Side-chain substitutions in a minibinder against a GPW/gp25 family protein

The binder covers a surface made of helices, a loop and a strand, where hydrophobic side chains lie among charged ones. The target is a GPW/gp25 family protein from Actinomycetes, possibly a single domain of it, and the binder has 63 residues. All structures and binding changes described here are computed, not measured.

Target sequence: MDLASGAMLLRQSVWIILVTEPGERLMRPDFGCGLRRFLSAPNTPGTRAAIARAVEDALSVWEPRITLSAVDVSPGVDPTLAVITVSYTHVRDGSAADLRIAVPVGTARTTGV

Starting binder sequence: MKEIIKFIMEFVKKYAKGNEEIIEIGKNMLEKAAKKYPNSEDFEQEAFSIGMRVKVLAEKINQ

Predicted structure:
């Protein structure tokens, strides 16, 4: 496996932390980021700041292999999306990478079907 | 290429809990993304977004 596959596995690990809601993993109930509460929130600067803080907190706890450079949460071209961009470096070799995820916001008034 | 697709589809299948419609939605979104984003880096970033969107959908459907 080349060095590119190692970087991909790290990006996958970062992504898993962000998309996992605490309580989903029975063996590790505190694992995850807690983004579910934002799915019904308006796409405001306040909401996007709260998302960024949740991302920063989760990654600092759960992914020790990275040094977080920046978390940017911006409105998407689609106004129902908040675009999270996580910029980080790999602690071992200093290599830089990023992950971008579009998260739906303000799309549901309830948690029902 | 196929590594990210496999990763996302394994994730989707976990949350679909046997609902074949959810699995098919994930496949269709990834196919559209592959046509829209021929650059592998852009496709990978979109695949991650698709995984998140399908997870949210599955949780609404499966409660």

At the start, Phe7, Ile8 and Phe11 of the binder's first helix gather around the target's Trp15. The binder's third helix also meets Trp15 and runs alongside the target strand carrying Arg100 and Ala102. Each mutant is compared with the parent sequence, meaning the best design up to that point. Substituted residues always belong to the binder.

Mutant 1. With Gln45→Glu, predicted recognition of the target is poorer than in the parent sequence. Gln45, in the third helix, hydrogen-bonds to the target's Asp98 and Arg100 backbone and touches Leu99. Glutamate trades these contacts for a salt bridge to Arg100 and brings a negative charge near Asp98. Unable to donate a hydrogen bond, it probably suits this strand less well.

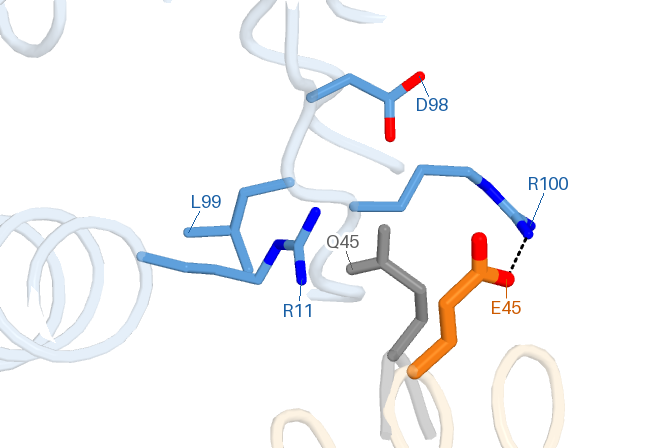
Gln45→Glu near target Asp98, Leu99 and Arg100, with the old side chain gray, the new one orange and target residues blue. Each close-up shows one of several predicted models, with close polar atoms joined by dashes; a bond that most other predictions lack is treated as absent in the text.

Mutant 2. For Phe11→Ile/Lys55→Arg, the predicted binding outlook is negative. Ile11 still meets the target's Trp15 and Ile16 but no longer reaches Val19. Arg55, in the third helix, keeps lysine's bonds to the target's Glu24 and Val19 backbone, and also rests against Val19. Losing the aromatic ring may matter, but the effects of the substitutions cannot be separated.

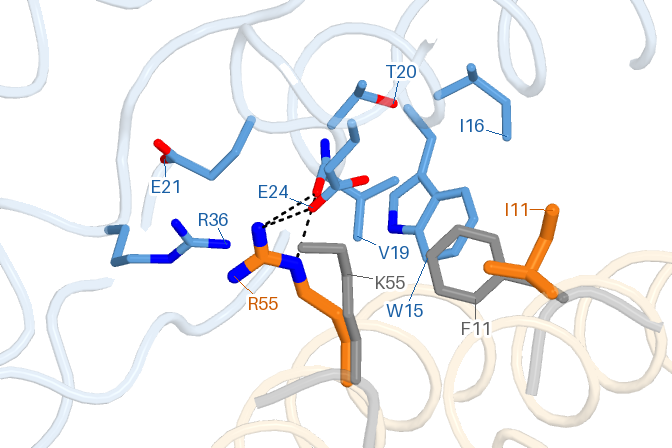
Phe11→Ile/Lys55→Arg with target Trp15, Ile16, Val19, Glu24 and Arg36.

Mutant 3. Glu41→Asp/Val56→Ala weakens modelled binding. Both substitutions shorten side chains in the third helix. Asp41 loses the salt bridge to the target's Arg11, and Ala56 only grazes the target's Leu39, against which valine sits snugly. Either loss could contribute.

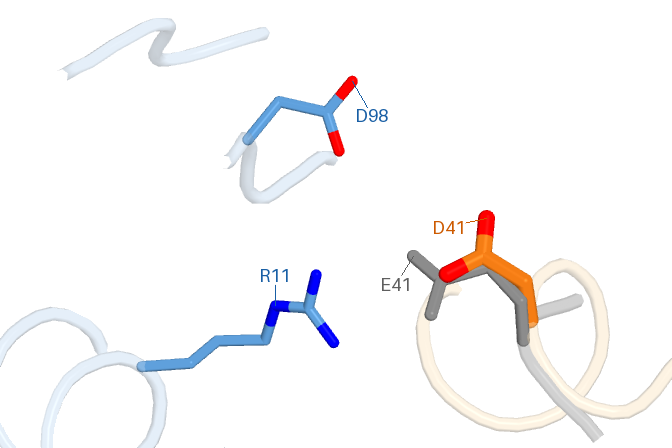
Glu41→Asp with target Arg11 and Asp98.

Mutant 4. In the Phe7→Leu mutant, predicted recognition is about equal to that of the parent sequence, which is retained. Phenylalanine spans the target's Gln12, Trp15 and Ile16, whereas leucine reaches only Gln12. The ring appears dispensable, perhaps because other binder residues still cover Trp15 and Ile16.

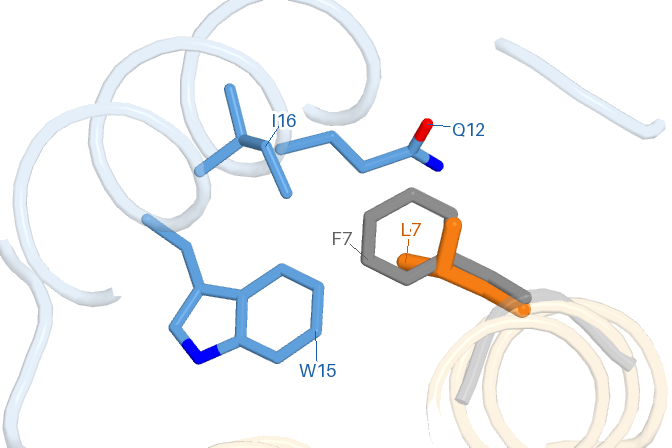
Phe7→Leu with target Gln12, Trp15 and Ile16.

Mutant 5. The computed outlook for Gly51→Phe is unfavorable. Gly51, in the third helix, lies just within reach of the target's Trp15. The new ring contacts Trp15 and Val19, but the binder shifts, and its own Phe11 loses both of those partners. There is probably too little room for the ring in the original arrangement.

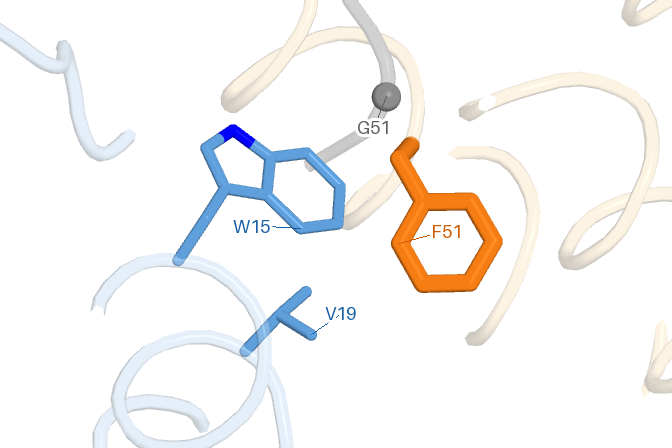
Gly51→Phe with target Trp15 and Val19.

Mutant 6. Glu41→Ser leaves predicted binding essentially unchanged and is not kept. Serine makes no lasting target contact, giving up both the salt bridge to the target's Arg11 and the like-charge approach to Asp98. These effects may cancel, or both may be minor.

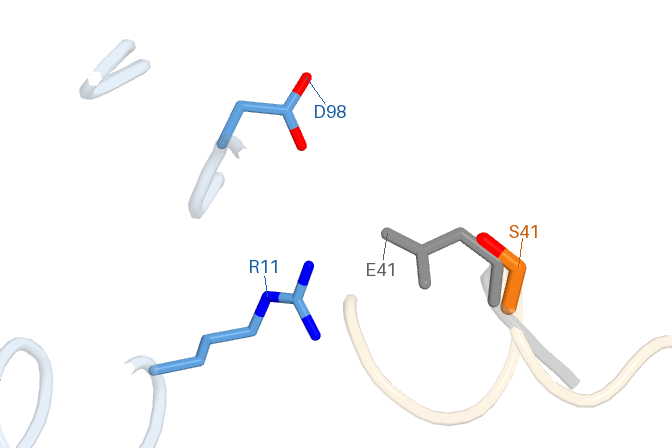
Glu41→Ser with target Arg11 and Asp98.

Mutant 7. With Gly51→Ser, modelled recognition falls below that of the parent sequence. Serine only brushes the target's Trp15 and Val19, yet the binder again moves, and its Tyr15 loses the hydrogen bond to the target's Glu24. Since small and large side chains both disturb the fit, the close approach here seems to depend on glycine.

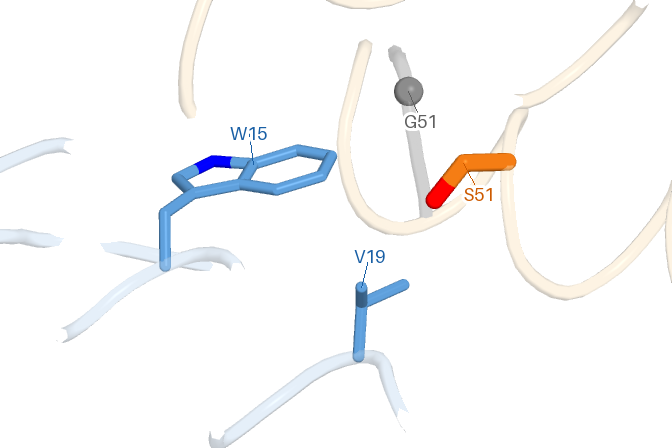
Gly51→Ser with target Trp15 and Val19.

Mutant 8. For Val56→Ile, the predicted outlook is positive, and this mutant becomes the parent sequence. Isoleucine keeps valine's contact with the target's Leu39 and extends to Pro104. The binder's nearby Met52 also gains contact with the target's Leu35 and Val103. The added methylene group probably fills this hydrophobic patch more completely.

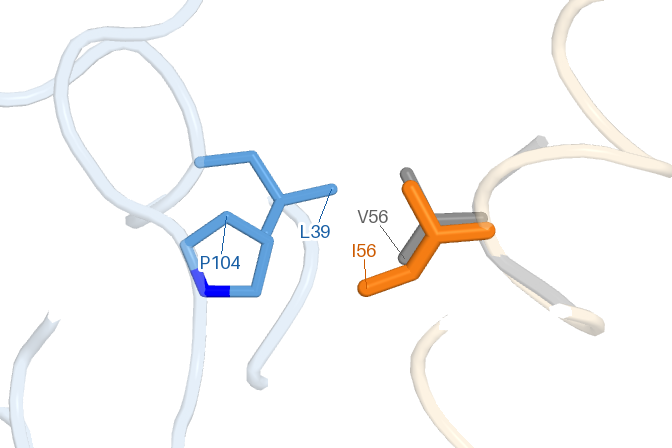
Val56→Ile with target Leu39 and Pro104.

Mutant 9. Glu41→Asp produces no clear change in computed binding, so Glu41 stays. This time aspartate holds the salt bridge to the target's Arg11 while avoiding the close approach to Asp98. The tolerance points toward Ala56 as the liability in mutant 3, although the parent sequence differs.

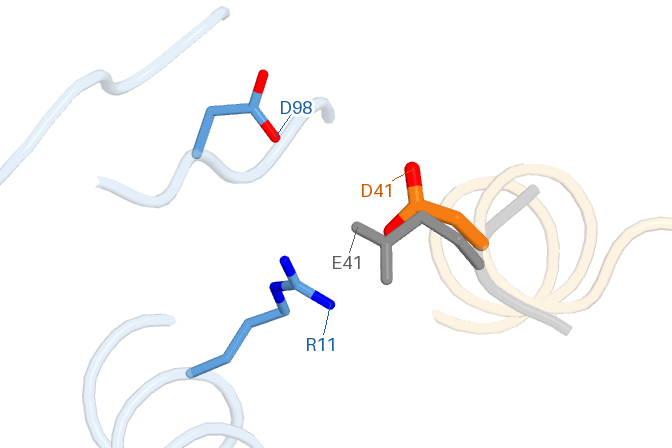
Glu41→Asp with target Arg11 and Asp98.

Mutant 10. In the Gln63→Asn mutant, predicted recognition matches that of the parent sequence, and the substitution is dropped. This is the binder's last residue, in a loop beyond the third helix. Neither amide makes a persistent target contact, so side-chain length probably matters little.

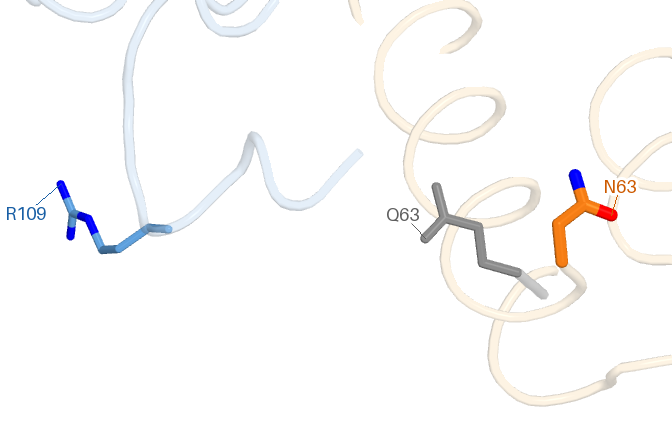
Gln63→Asn with target Arg109.

Mutant 11. The modelled outlook for Phe48→Ser is strongly negative. Phe48 projects from the third helix among the target's Arg11, Gln12, Trp15 and Leu99, and its backbone hydrogen-bonds to Trp15. With serine, the binder cannot be placed reliably, so no new contacts can be described. The ring likely acts as an anchor between the target's helix and strand, a space that a small polar group cannot fill.

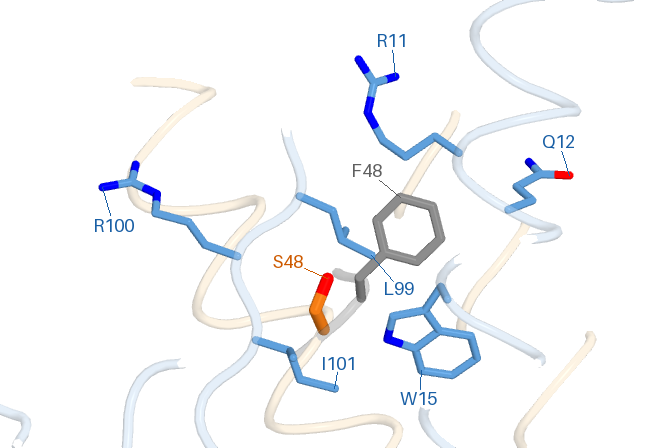
Phe48→Ser with target Arg11, Gln12, Trp15 and Leu99.

Mutant 12. Ile4→Thr/Gln45→Glu lowers predicted binding. Position 4, in the first helix, has no steady target contact in either the parent sequence or the mutant. Glu45 again forms a salt bridge with the target's Arg100 at the expense of hydrogen bonds to Asp98 and the strand backbone. Mutant 1 makes glutamate the likelier cause.

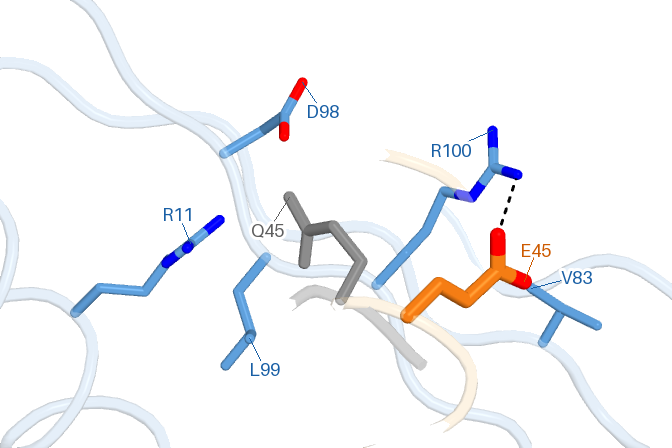
Gln45→Glu with target Asp98, Leu99 and Arg100.

Mutant 13. With Lys13→Glu/Gln45→Ser, predicted recognition improves, and both substitutions enter the parent sequence. Position 13, in the first helix, stays clear of the target throughout. Ser45 gives up the target's Asp98 and Leu99 but hydrogen-bonds to both the backbone and side chain of Arg100, while the binder's Glu41 loses its salt bridge to Arg11. A short, neutral hydrogen-bond donor may suit the strand, though an indirect contribution from Glu13 cannot be excluded.

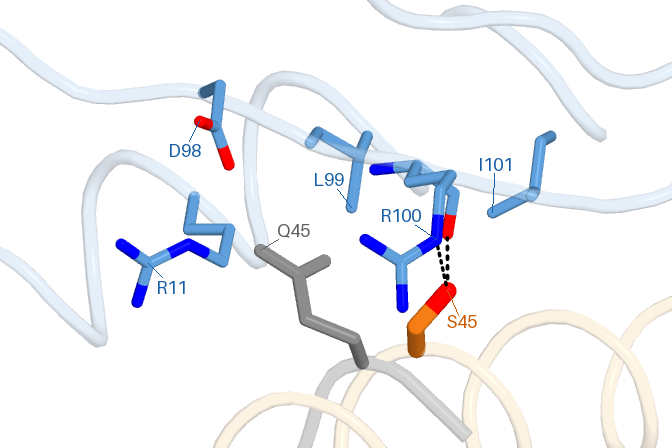
Gln45→Ser with target Asp98, Leu99 and Arg100.

Mutant 14. For Ser49→Ile, the computed outlook is sharply negative. Ser49, in the third helix, hydrogen-bonds to the backbone of the target's Ala102. Isoleucine lies against Arg100, Ile101 and Ala102 but cannot make that bond. Its branched, nonpolar side chain probably crowds the strand and leaves a polar backbone group unpaired.

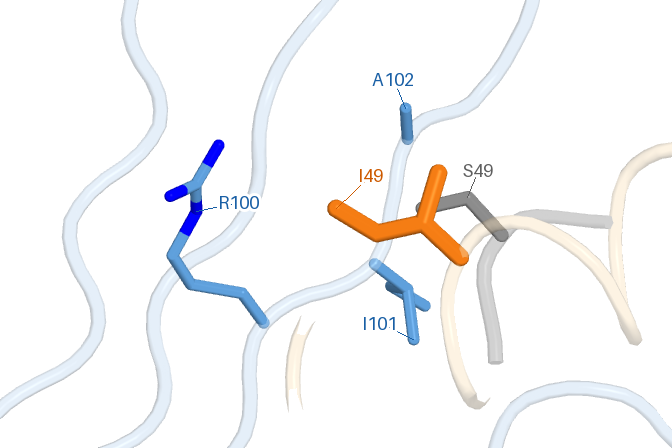
Ser49→Ile with target Arg100, Ile101 and Ala102.

Mutant 15. Glu59→Gln leaves modelled binding about where it was and is not adopted. Near the end of the third helix, Glu59 pairs with the target's Arg36 but sits close to the like-charged Glu24. Glutamine hydrogen-bonds to both. Relief of the repulsion plausibly offsets the lost salt bridge.

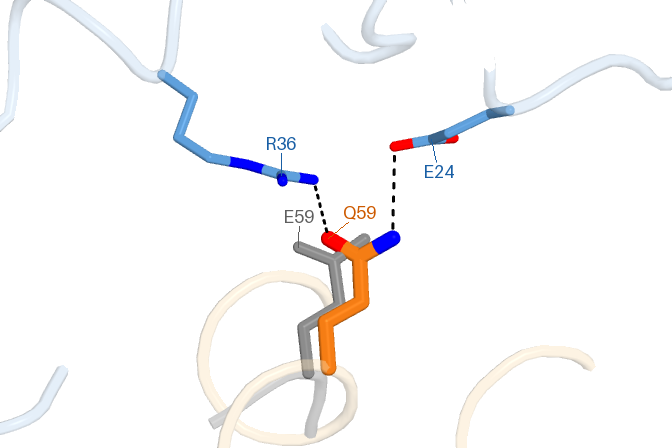
Glu59→Gln with target Glu24 and Arg36.

Mutant 16. In the Glu41→Asn/Gly51→Trp mutant, predicted recognition is far poorer than in the parent sequence. Position 41 only skims the target's Arg100, before and after. Trp51 presses against the target's Trp15 and Val19, and the binder shifts, losing the contacts of its Phe11 with those residues and its Tyr15 hydrogen bond to Glu24. The earlier single substitutions implicate tryptophan, although this mutant does not isolate it.

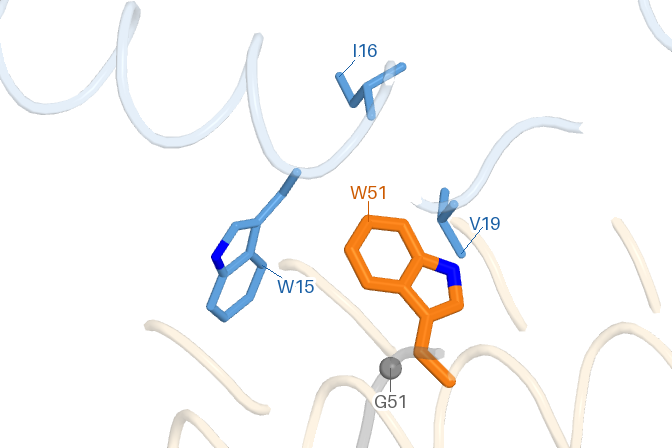
Gly51→Trp with target Trp15, Ile16 and Val19.

Mutant 17. The predicted outlook for Met52→Tyr is favorable, and the substitution is carried forward. Met52, in the third helix, contacts the target's Val19, Leu35 and Val103. Tyrosine keeps Val19 and Val103 and exchanges Leu35 for Pro104. Aromatic rings often sit well against proline, and a broad, rigid side chain may cover this patch better than flexible methionine.

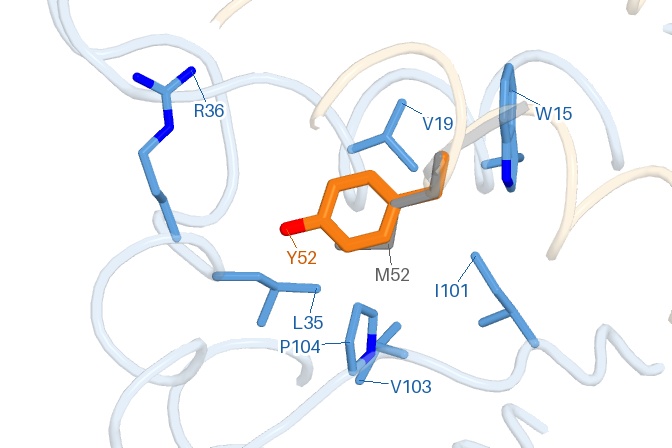
Met52→Tyr with target Val19, Leu35, Val103 and Pro104.

The best design overall is mutant 17, which carries Lys13→Glu/Gln45→Ser/Met52→Tyr/Val56→Ile. Its predicted binding is far better than that of the starting design, and its interface is modelled with confidence.

Final binder sequence: MKEIIKFIMEFVEKYAKGNEEIIEIGKNMLEKAAKKYPNSEDFESEAFSIGYRVKILAEKINQ

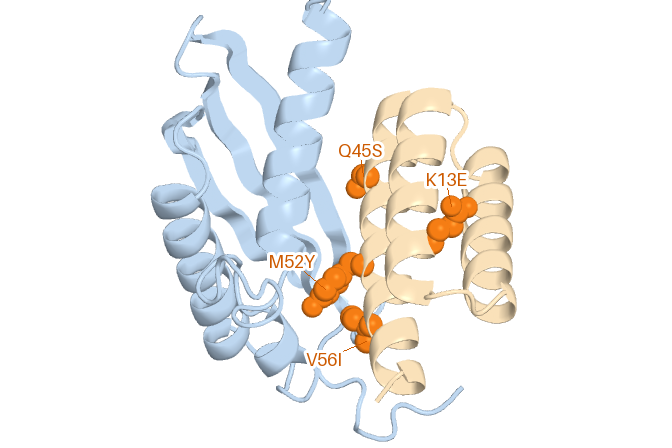
The final complex, with the target pale blue, the binder pale orange and the side chains that differ from the start as orange spheres.

Against this target, the predictions favor a hydrophobic center around the target's Trp15, with an aromatic anchor at binder position 48, glycine at 51 and phenylalanine retained at 11, though the last is not tested alone. They favor tyrosine at 52 and isoleucine at 56 to cover the target's Val19, Leu39, Val103 and Pro104. Along the target strand at Arg100 and Ala102, the preferred side chains are small, neutral hydrogen-bonding ones, with serine at both 45 and 49.

Around this center, the final model pairs the binder's Asp42 with Arg100, Glu44 with Arg11, Tyr15 and Lys55 with Glu24, and Glu59 with Arg36. Binder positions 7, 41, 59 and 63 tolerate the single substitutions tried. The predictions argue against replacing Gly51, and against a small polar residue at 48, glutamate at 45 or a bulky nonpolar residue at 49, even where the new side chain adds contacts of its own.